Q: The target is the Death-on-curing protein from Eubacteriales: MKRISVEQVIKLHDKLVGATGGHTGVRDFKLLESALNNAYATFDGRDLYEALEAKCANICFCMVYNHPFIDGNKRIGLYVMLILLEYNEMKLDFSQDDLVDLGLGIANGTYKQDYIQKWIIDHKV

The starting minibinder is: SLIELVERLLEAARRLGRKAPPSPEAARLFEELKRLYRLFVAKARQAEREGSPEIEYEAVNLAIDFIATLDAFLGVINANNPAMRAWQGGDNQ

A model of the two together, with the target as the first chain:
Amino acid sequence: MKRISVEQVIKLHDKLVGATGGHTGVRDFKLLESALNNAYATFDGRDLYEALEAKCANICFCMVYNHPFIDGNKRIGLYVMLILLEYNEMKLDFSQDDLVDLGLGIANGTYKQDYIQKWIIDHKV
Amino acid sequence: SLIELVERLLEAARRLGRKAPPSPEAARLFEELKRLYRLFVAKARQAEREGSPEIEYEAVNLAIDFIATLDAFLGVINANNPAMRAWQGGDNQ
Repeated sequence: MKRISVEQVIKLHDKLVGATGGHTGVRDFKLLESALNNAYATFDGRDLYEALEAKCANICFCMVYNHPFIDGNKRIGLYVMLILLEYNEMKLDFSQDDLVDLGLGIANGTYKQDYIQKWIIDHKV
Repeated sequence: SLIELVERLLEAARRLGRKAPPSPEAARLFEELKRLYRLFVAKARQAEREGSPEIEYEAVNLAIDFIATLDAFLGVINANNPAMRAWQGGDNQ
């Protein structure tokens, strides 16, 4: 699976938050590394999250729930997920309203990781 | 592919921008989206031709610049939408 670096995620975050006047910065670098790397974890030589959509849903969920940045965790979680899905040849079709609803639901605790994975499948072209 | 994503996002931004009230800031951001799109596509195609991990990394950085600019653009054209304000607002933690 093609990946993006921690440096690229931080770059995206700085630009997102900087443009909207929030606080830039990593709150907890270990939690950031965990959110980006947990999806690739193995047990007994097997992936814990085998499917691409399972991996990307896990990354998105962990970015929002681990709160690794001071601000903008919902936006960065969703944009990282979308970049990774398309970088790995999964094409999605969704509206801006669909994306915003997903992000707000994750942030308020309504939508969990399984919902995110289903959302990806439901918007797959 | 990232090229297909960025192409679809640019076209979506064009359509939404035409429907939105006129805004000098939205126009400026849309011109920047077009500039980043052209730079990104050129770099991504170079990465494909040369098979260079370094050039591919640069191409991903341009897609990142595009996505961040898109988020700002959408915020400007939807400034009166409460859901967009919540989307771009600080975290609730």

A: Every structure and outcome here is a computational prediction, assessed at the binding interface rather than measured.

Q: The first trial swaps the binder's leucine 2 to isoleucine, glutamate 4 to tyrosine and alanine 68 to serine. Leu2 rests on target Ile83, Glu86 and Tyr87, Glu4 lies near the target's like-charged Glu86 and Glu89, and Ala68 meets target Lys15. Which way does binding move?

A: No real change is predicted, so the starting design remains the incumbent, the best so far. Ile2 keeps only target Tyr87, Tyr4 finds target Lys91, and Ser68 retains alanine's contact. Reduced repulsion may offset lost packing.

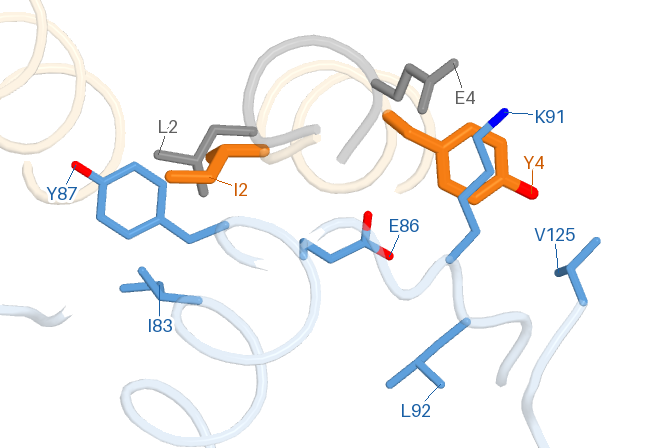
Leucine 2 to isoleucine and glutamate 4 to tyrosine, with old side chains gray, new ones orange and target residues, including Tyr87 and Lys91, blue. Dashes in these pictures mark polar contacts in a single prediction; the text counts only contacts that most of the models share.

Q: In the binder's third helix, Asn61 hydrogen-bonds to target Gln8. Does swapping asparagine 61 to glutamine tighten the hold?

A: Seemingly not; the predicted grip loosens. Gln61 keeps that bond, but other contacts disappear, including binder Ile64's with target Lys11. The extra length may nudge the helix out of place.

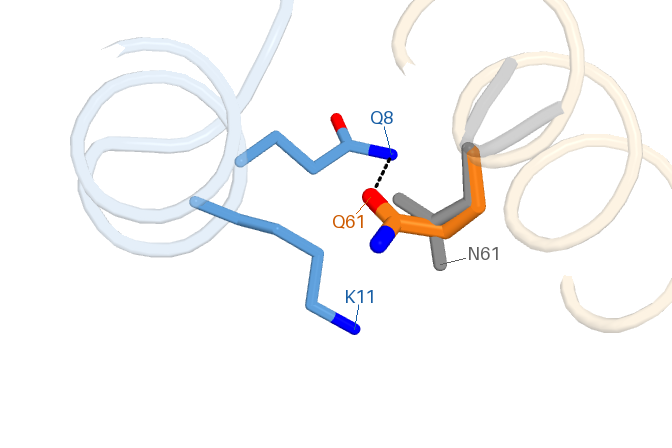
Asparagine 61 to glutamine, beside target Gln8 and Lys11.

Q: Gly90, in the binder's tail loop, only grazes target Asp71 and Lys74. What is the effect of glycine 90 to proline?

A: Favourable: predicted binding improves, and this becomes the incumbent. Pro90 makes just as little contact, so contacts do not explain the gain. Proline restricts the backbone and may steady the loop.

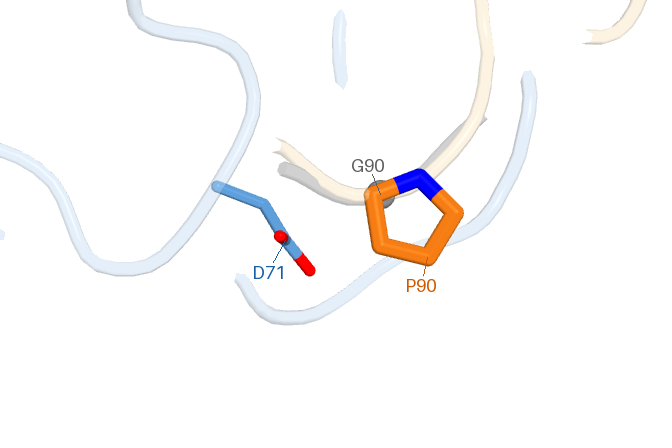
Glycine 90 to proline, near target Asp71.

Q: Next come leucine 2 to methionine, glutamate 56 to lysine and leucine 74 to lysine. Leu2 meets target Ile83, Glu86 and Tyr87; Glu56 forms a salt bridge with target Lys2 and hydrogen-bonds to target Tyr87; Leu74 touches target Gln96. Would these make the binder better?

A: Probably not; it looks far worse. Lys56 loses both bonds, Met2 leaves target Ile83, and binder Lys74 adds a hydrogen bond to target Gln96. Placing a positive charge near the target's lysine is a plausible cause, though not an isolated one.

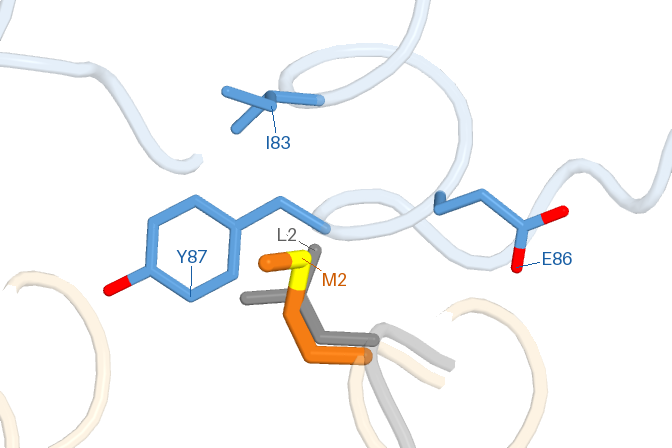
Leucine 2 to methionine, with target Ile83, Glu86 and Tyr87.

Q: Binder Leu5 touches target Glu86, Ile64 nestles against target Gln8, Lys11 and Leu12, and Ala72 skims target Ala19. Which way does binding go with leucine 5 to arginine, isoleucine 64 to asparagine and alanine 72 to valine?

A: Sharply downward in the prediction, which yields no reliable bound arrangement and hence no contacts to interpret. Making two hydrophobic interface residues polar may be responsible.

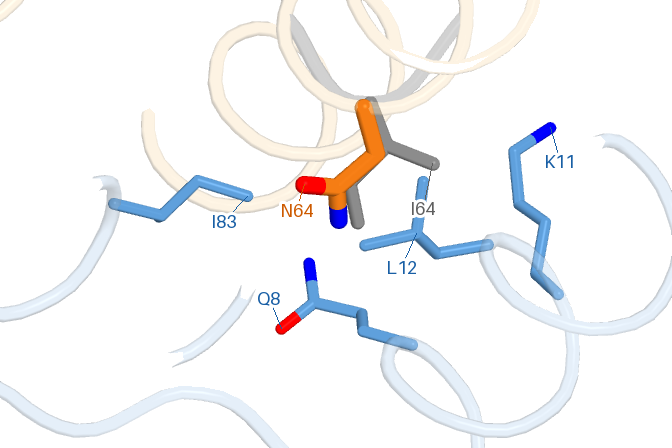
Isoleucine 64 to asparagine, laid onto the earlier design's pose beside target Gln8, Lys11 and Leu12.

Q: Consider glutamate 56 to tyrosine, asparagine 61 to lysine and tryptophan 87 to leucine. The first two old residues bond to target Lys2, Tyr87 and Gln8, while Trp87, in the fourth helix, lies against target Arg75, Leu78, Tyr79, Leu99 and Val100. Does this variant hold on more tightly?

A: Seemingly not; its predicted grip is far weaker, and its placement on the target is uncertain. Leucine may underfill tryptophan's site, but the lost negative charge and added positive one could also matter.

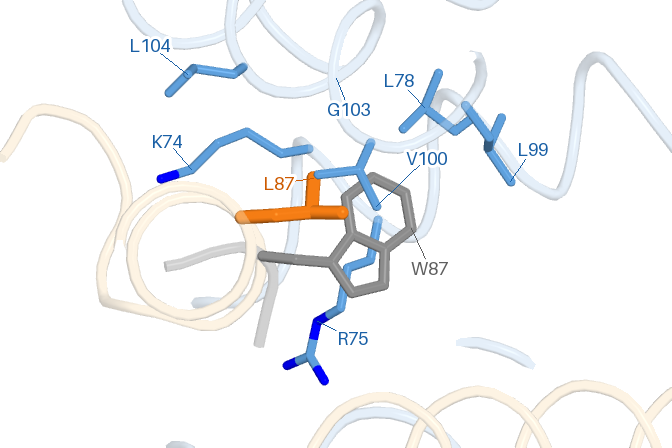
Tryptophan 87 to leucine, among target Arg75, Leu78, Leu99 and Val100.

Q: How would you characterise glutamate 56 to glutamine, isoleucine 64 to threonine and aspartate 91 to threonine? Glu56 pairs with target Lys2, and Ile64 covers target Gln8, Lys11 and Leu12. In the tail, Asp91 hydrogen-bonds to target Gly72 and Asn73 and forms a salt bridge with target Lys74.

A: Unfavourable: modelled binding suffers. Gln56 loses its salt bridge, Thr64 keeps only target Leu12, and Thr91 makes no lasting contact. Any of these losses could contribute.

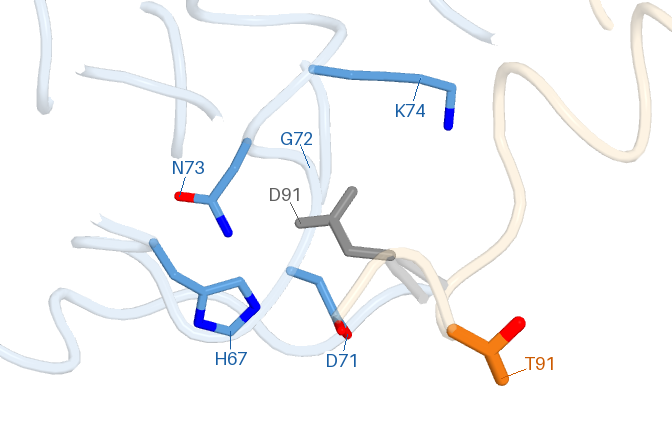
Aspartate 91 to threonine, by target Gly72, Asn73 and Lys74.

Q: Binder Asp65 pairs with target Lys11 and Lys15, Trp87 fills the patch around target Leu78, and Gln88 touches target Thr20 and Arg75. Would aspartate 65 to arginine, tryptophan 87 to serine and glutamine 88 to leucine help?

A: Probably not; the result looks much worse. Arg65 finds no stable partner, Ser87 touches only target Val100 and Leu104, and Leu88 holds target Arg75 alone. Reversing a charge beside two lysines and removing a large ring are both likely costs.

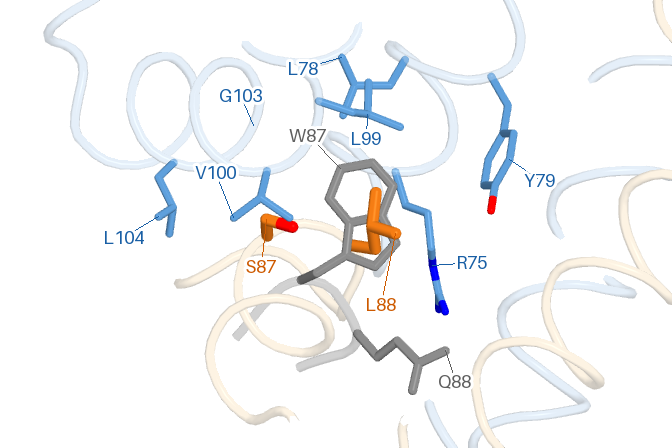
Tryptophan 87 to serine and glutamine 88 to leucine, with target Arg75, Val100 and Leu104.

Q: Asparagine 61 to methionine replaces the binder residue that hydrogen-bonds to target Gln8. In which direction does binding shift?

A: Downward: computed binding deteriorates. Met61 lies against target Gln8 and Lys11 without that bond, and binder Asp65 loses its bridge to target Lys11. Since glutamine also fares worse, this spot seems to suit a short polar side chain.

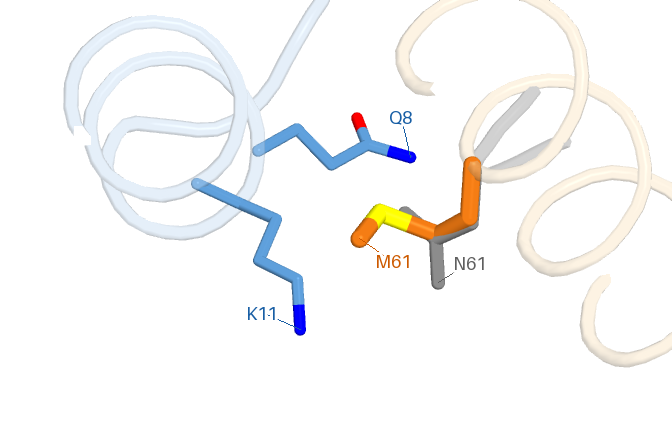
Asparagine 61 to methionine, beside target Gln8 and Lys11.

Q: Ile67, in the binder's third helix, sits against target Tyr79 and Ile83. Does isoleucine 67 to phenylalanine give a firmer grip?

A: Seemingly not; the modelled grip loosens greatly. Phe67 keeps only target Ile83, and binder Ser1 and Leu2 lose contacts with target Glu86. The ring is probably too bulky for the space.

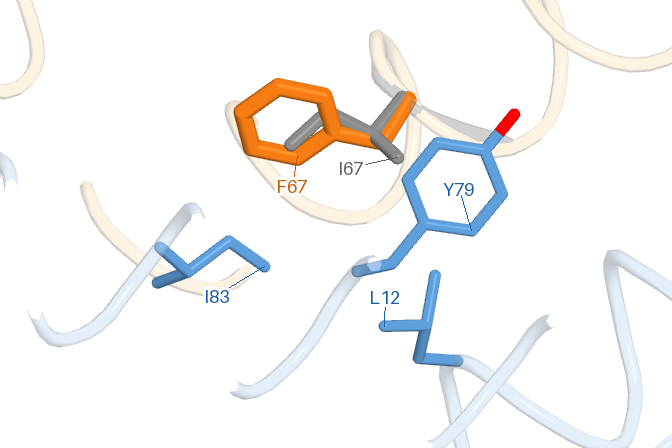
Isoleucine 67 to phenylalanine, with target Leu12, Tyr79 and Ile83.

Q: What is the effect of leucine 2 to methionine, glutamate 56 to glutamine and aspartate 71 to glutamate? Leu2 and Glu56 both touch target Tyr87, among other partners. The binder's Asp71 meets target Leu16 and bonds to target Arg75 and Tyr79.

A: Unfavourable: binding is expected to suffer. Glu71 preserves aspartate's contacts, but Met2 leaves target Glu86, and Gln56 loses its bonds to target Lys2 and Tyr87. The missing charge at position 56 is again a suspect, without being tested alone.

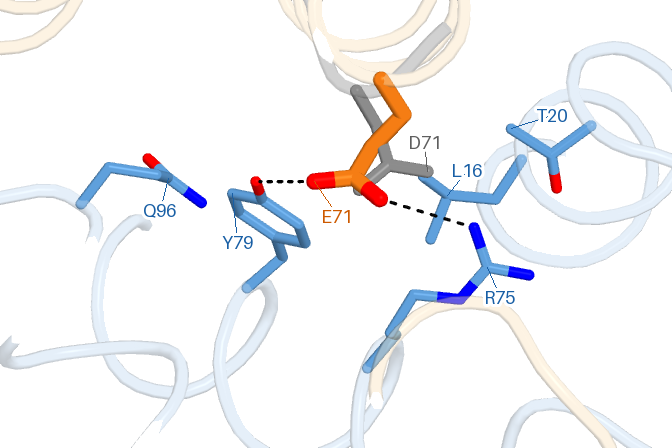
Aspartate 71 to glutamate, facing target Leu16, Arg75 and Tyr79.

Q: Would isoleucine 67 to serine, where the binder meets target Tyr79 and Ile83, be an improvement?

A: Probably not; it looks worse. Ser67 scarcely reaches either residue. Together with the phenylalanine result, this suggests the site needs a medium-sized hydrophobic side chain.

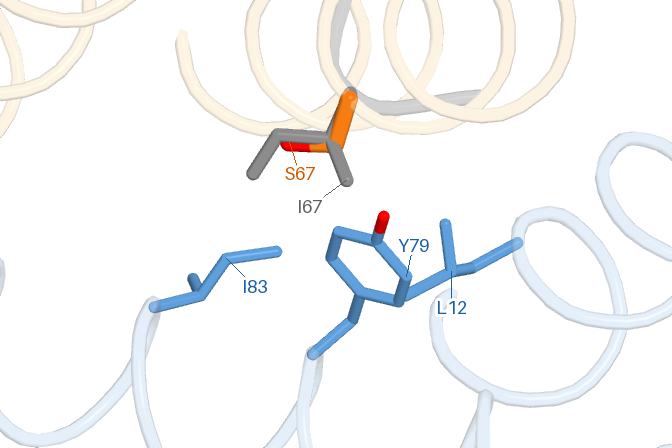
Isoleucine 67 to serine, with target Leu12, Tyr79 and Ile83.

Q: Binder Asp91 bonds to target Gly72, Asn73 and Lys74. Which way does aspartate 91 to serine take binding?

A: Downward: predicted binding weakens. Ser91 merely touches target Lys74, with the hydrogen bonds and salt bridge gone. Like threonine, it apparently cannot do a carboxylate's work with a hydroxyl.

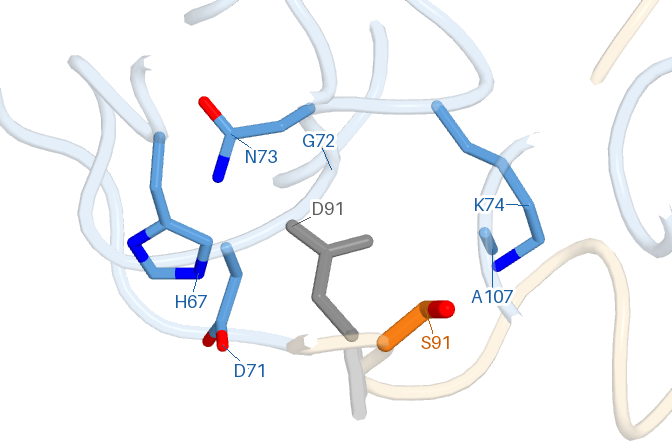
Aspartate 91 to serine, by target Gly72, Asn73 and Lys74.

Q: Now take leucine 5 to phenylalanine, phenylalanine 40 to histidine and methionine 84 to glutamine. Leu5, in the first helix, touches target Glu86; Phe40, in the second, has no regular target partner; Met84, in the fourth, meets target Gln96. Is the hold tighter?

A: Seemingly yes; predicted binding improves, and this becomes the incumbent, still carrying Pro90. Phe5 spreads across target Leu82, Ile83 and Glu86, Gln84 hydrogen-bonds to target Gln96, and His40 stays out of contact. Broader hydrophobic packing and the new bond may both help, but their shares cannot be separated.

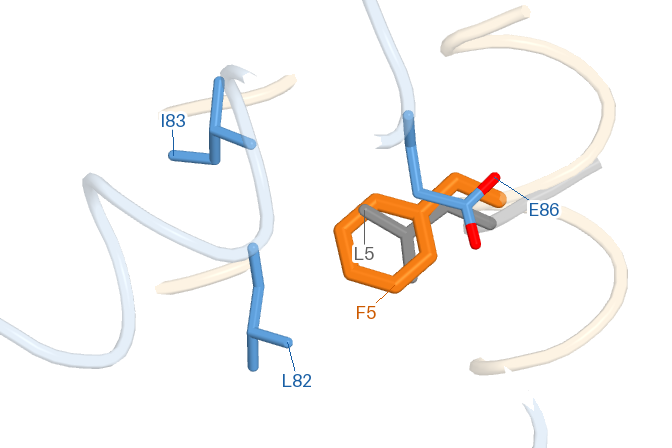
Leucine 5 to phenylalanine, against target Leu82, Ile83 and Glu86.

Q: Tyr57, in the binder's third helix, hydrogen-bonds to target Ser5 and leans on target Gln8. How would you describe tyrosine 57 to glutamate?

A: Neutral: computed binding is about the same, so the incumbent stays. Glu57 only brushes target Gln8, which suggests that tyrosine's contacts add little.

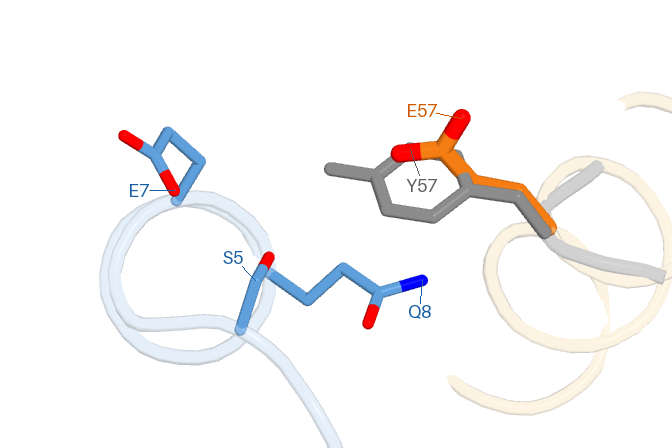
Tyrosine 57 to glutamate, near target Ser5, Glu7 and Gln8.

Q: Binder Ile64 contacts target Gln8, Lys11 and Leu12. Would isoleucine 64 to leucine make the design better?

A: Probably not; it looks unchanged, and the swap is not kept. Leu64 trades target Lys11 for target Ile83, while binder Asp65 loses its bridge to that lysine. Similar size and hydrophobicity probably make leucine tolerable.

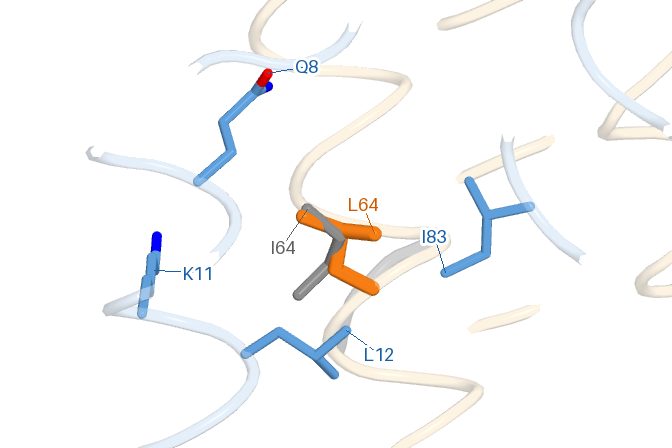
Isoleucine 64 to leucine, among target Gln8, Lys11, Leu12 and Ile83.

Q: Binder Ser1 bonds through its backbone to target Glu86 and Glu89, Phe5 covers target Leu82, Ile83 and Glu86, and Ala72 hardly reaches target Ala19. Where does binding go with serine 1 to aspartate, phenylalanine 5 to isoleucine and alanine 72 to isoleucine?

A: Steeply downward, by the prediction. Asp1 keeps only the bond to target Glu89, Ile5 retains only target Glu86, and Ile72 now presses on target Ala19. Lost aromatic packing, added charge near the target's glutamates or crowding at position 72 could each contribute.

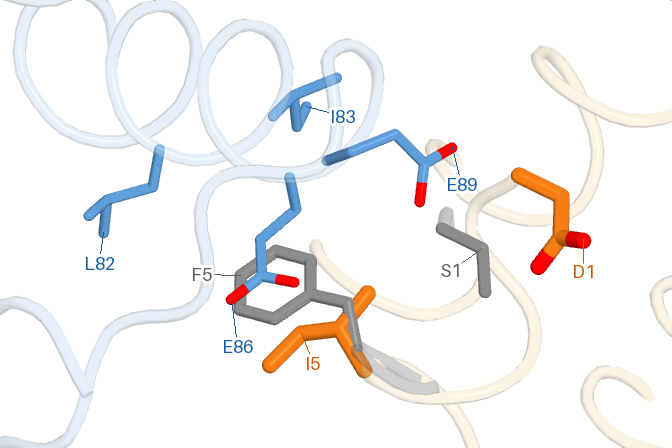
Phenylalanine 5 to isoleucine and serine 1 to aspartate, with target Leu82, Ile83, Glu86 and Glu89.

Q: Which design comes out best overall?

A: The one combining glycine 90 to proline, leucine 5 to phenylalanine, phenylalanine 40 to histidine and methionine 84 to glutamine. It is predicted to bind better than the start, with a confidently modelled interface.

Its sequence is: SLIEFVERLLEAARRLGRKAPPSPEAARLFEELKRLYRLHVAKARQAEREGSPEIEYEAVNLAIDFIATLDAFLGVINANNPAQRAWQGPDNQ

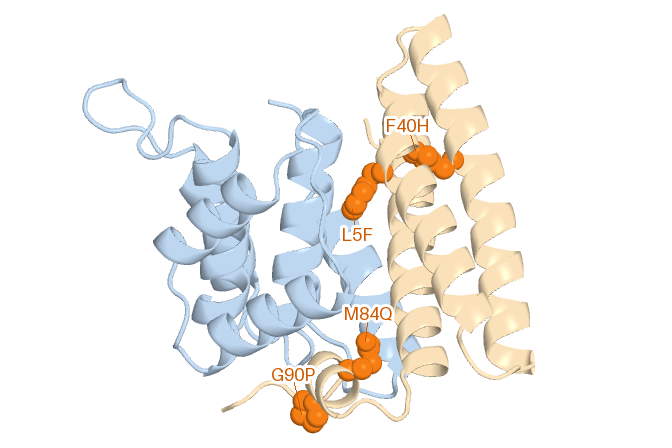
The final complex, with the target pale blue, the binder pale orange and side chains that differ from the start as orange spheres.

Q: What does this target want from a binder?

A: The predictions favour closely fitted hydrophobic residues surrounded by specific polar contacts. Single swaps support isoleucine at binder position 67 against target Tyr79 and Ile83, isoleucine or leucine at 64, a short amide at 61, proline at 90, and aspartate at 91 facing target Lys74. Position 57 seems more forgiving.

Less directly, combined swaps favour tryptophan at 87 on the target's hydrophobic patch, phenylalanine at 5, perhaps glutamine at 84, and acidic residues at 56 and 65 opposite the target's lysines. The predictions argue against positive charges at those two sites, shrinking 87, lengthening 61, making 64 or 67 polar, putting a bulky ring at 67, and removing the charge at 91.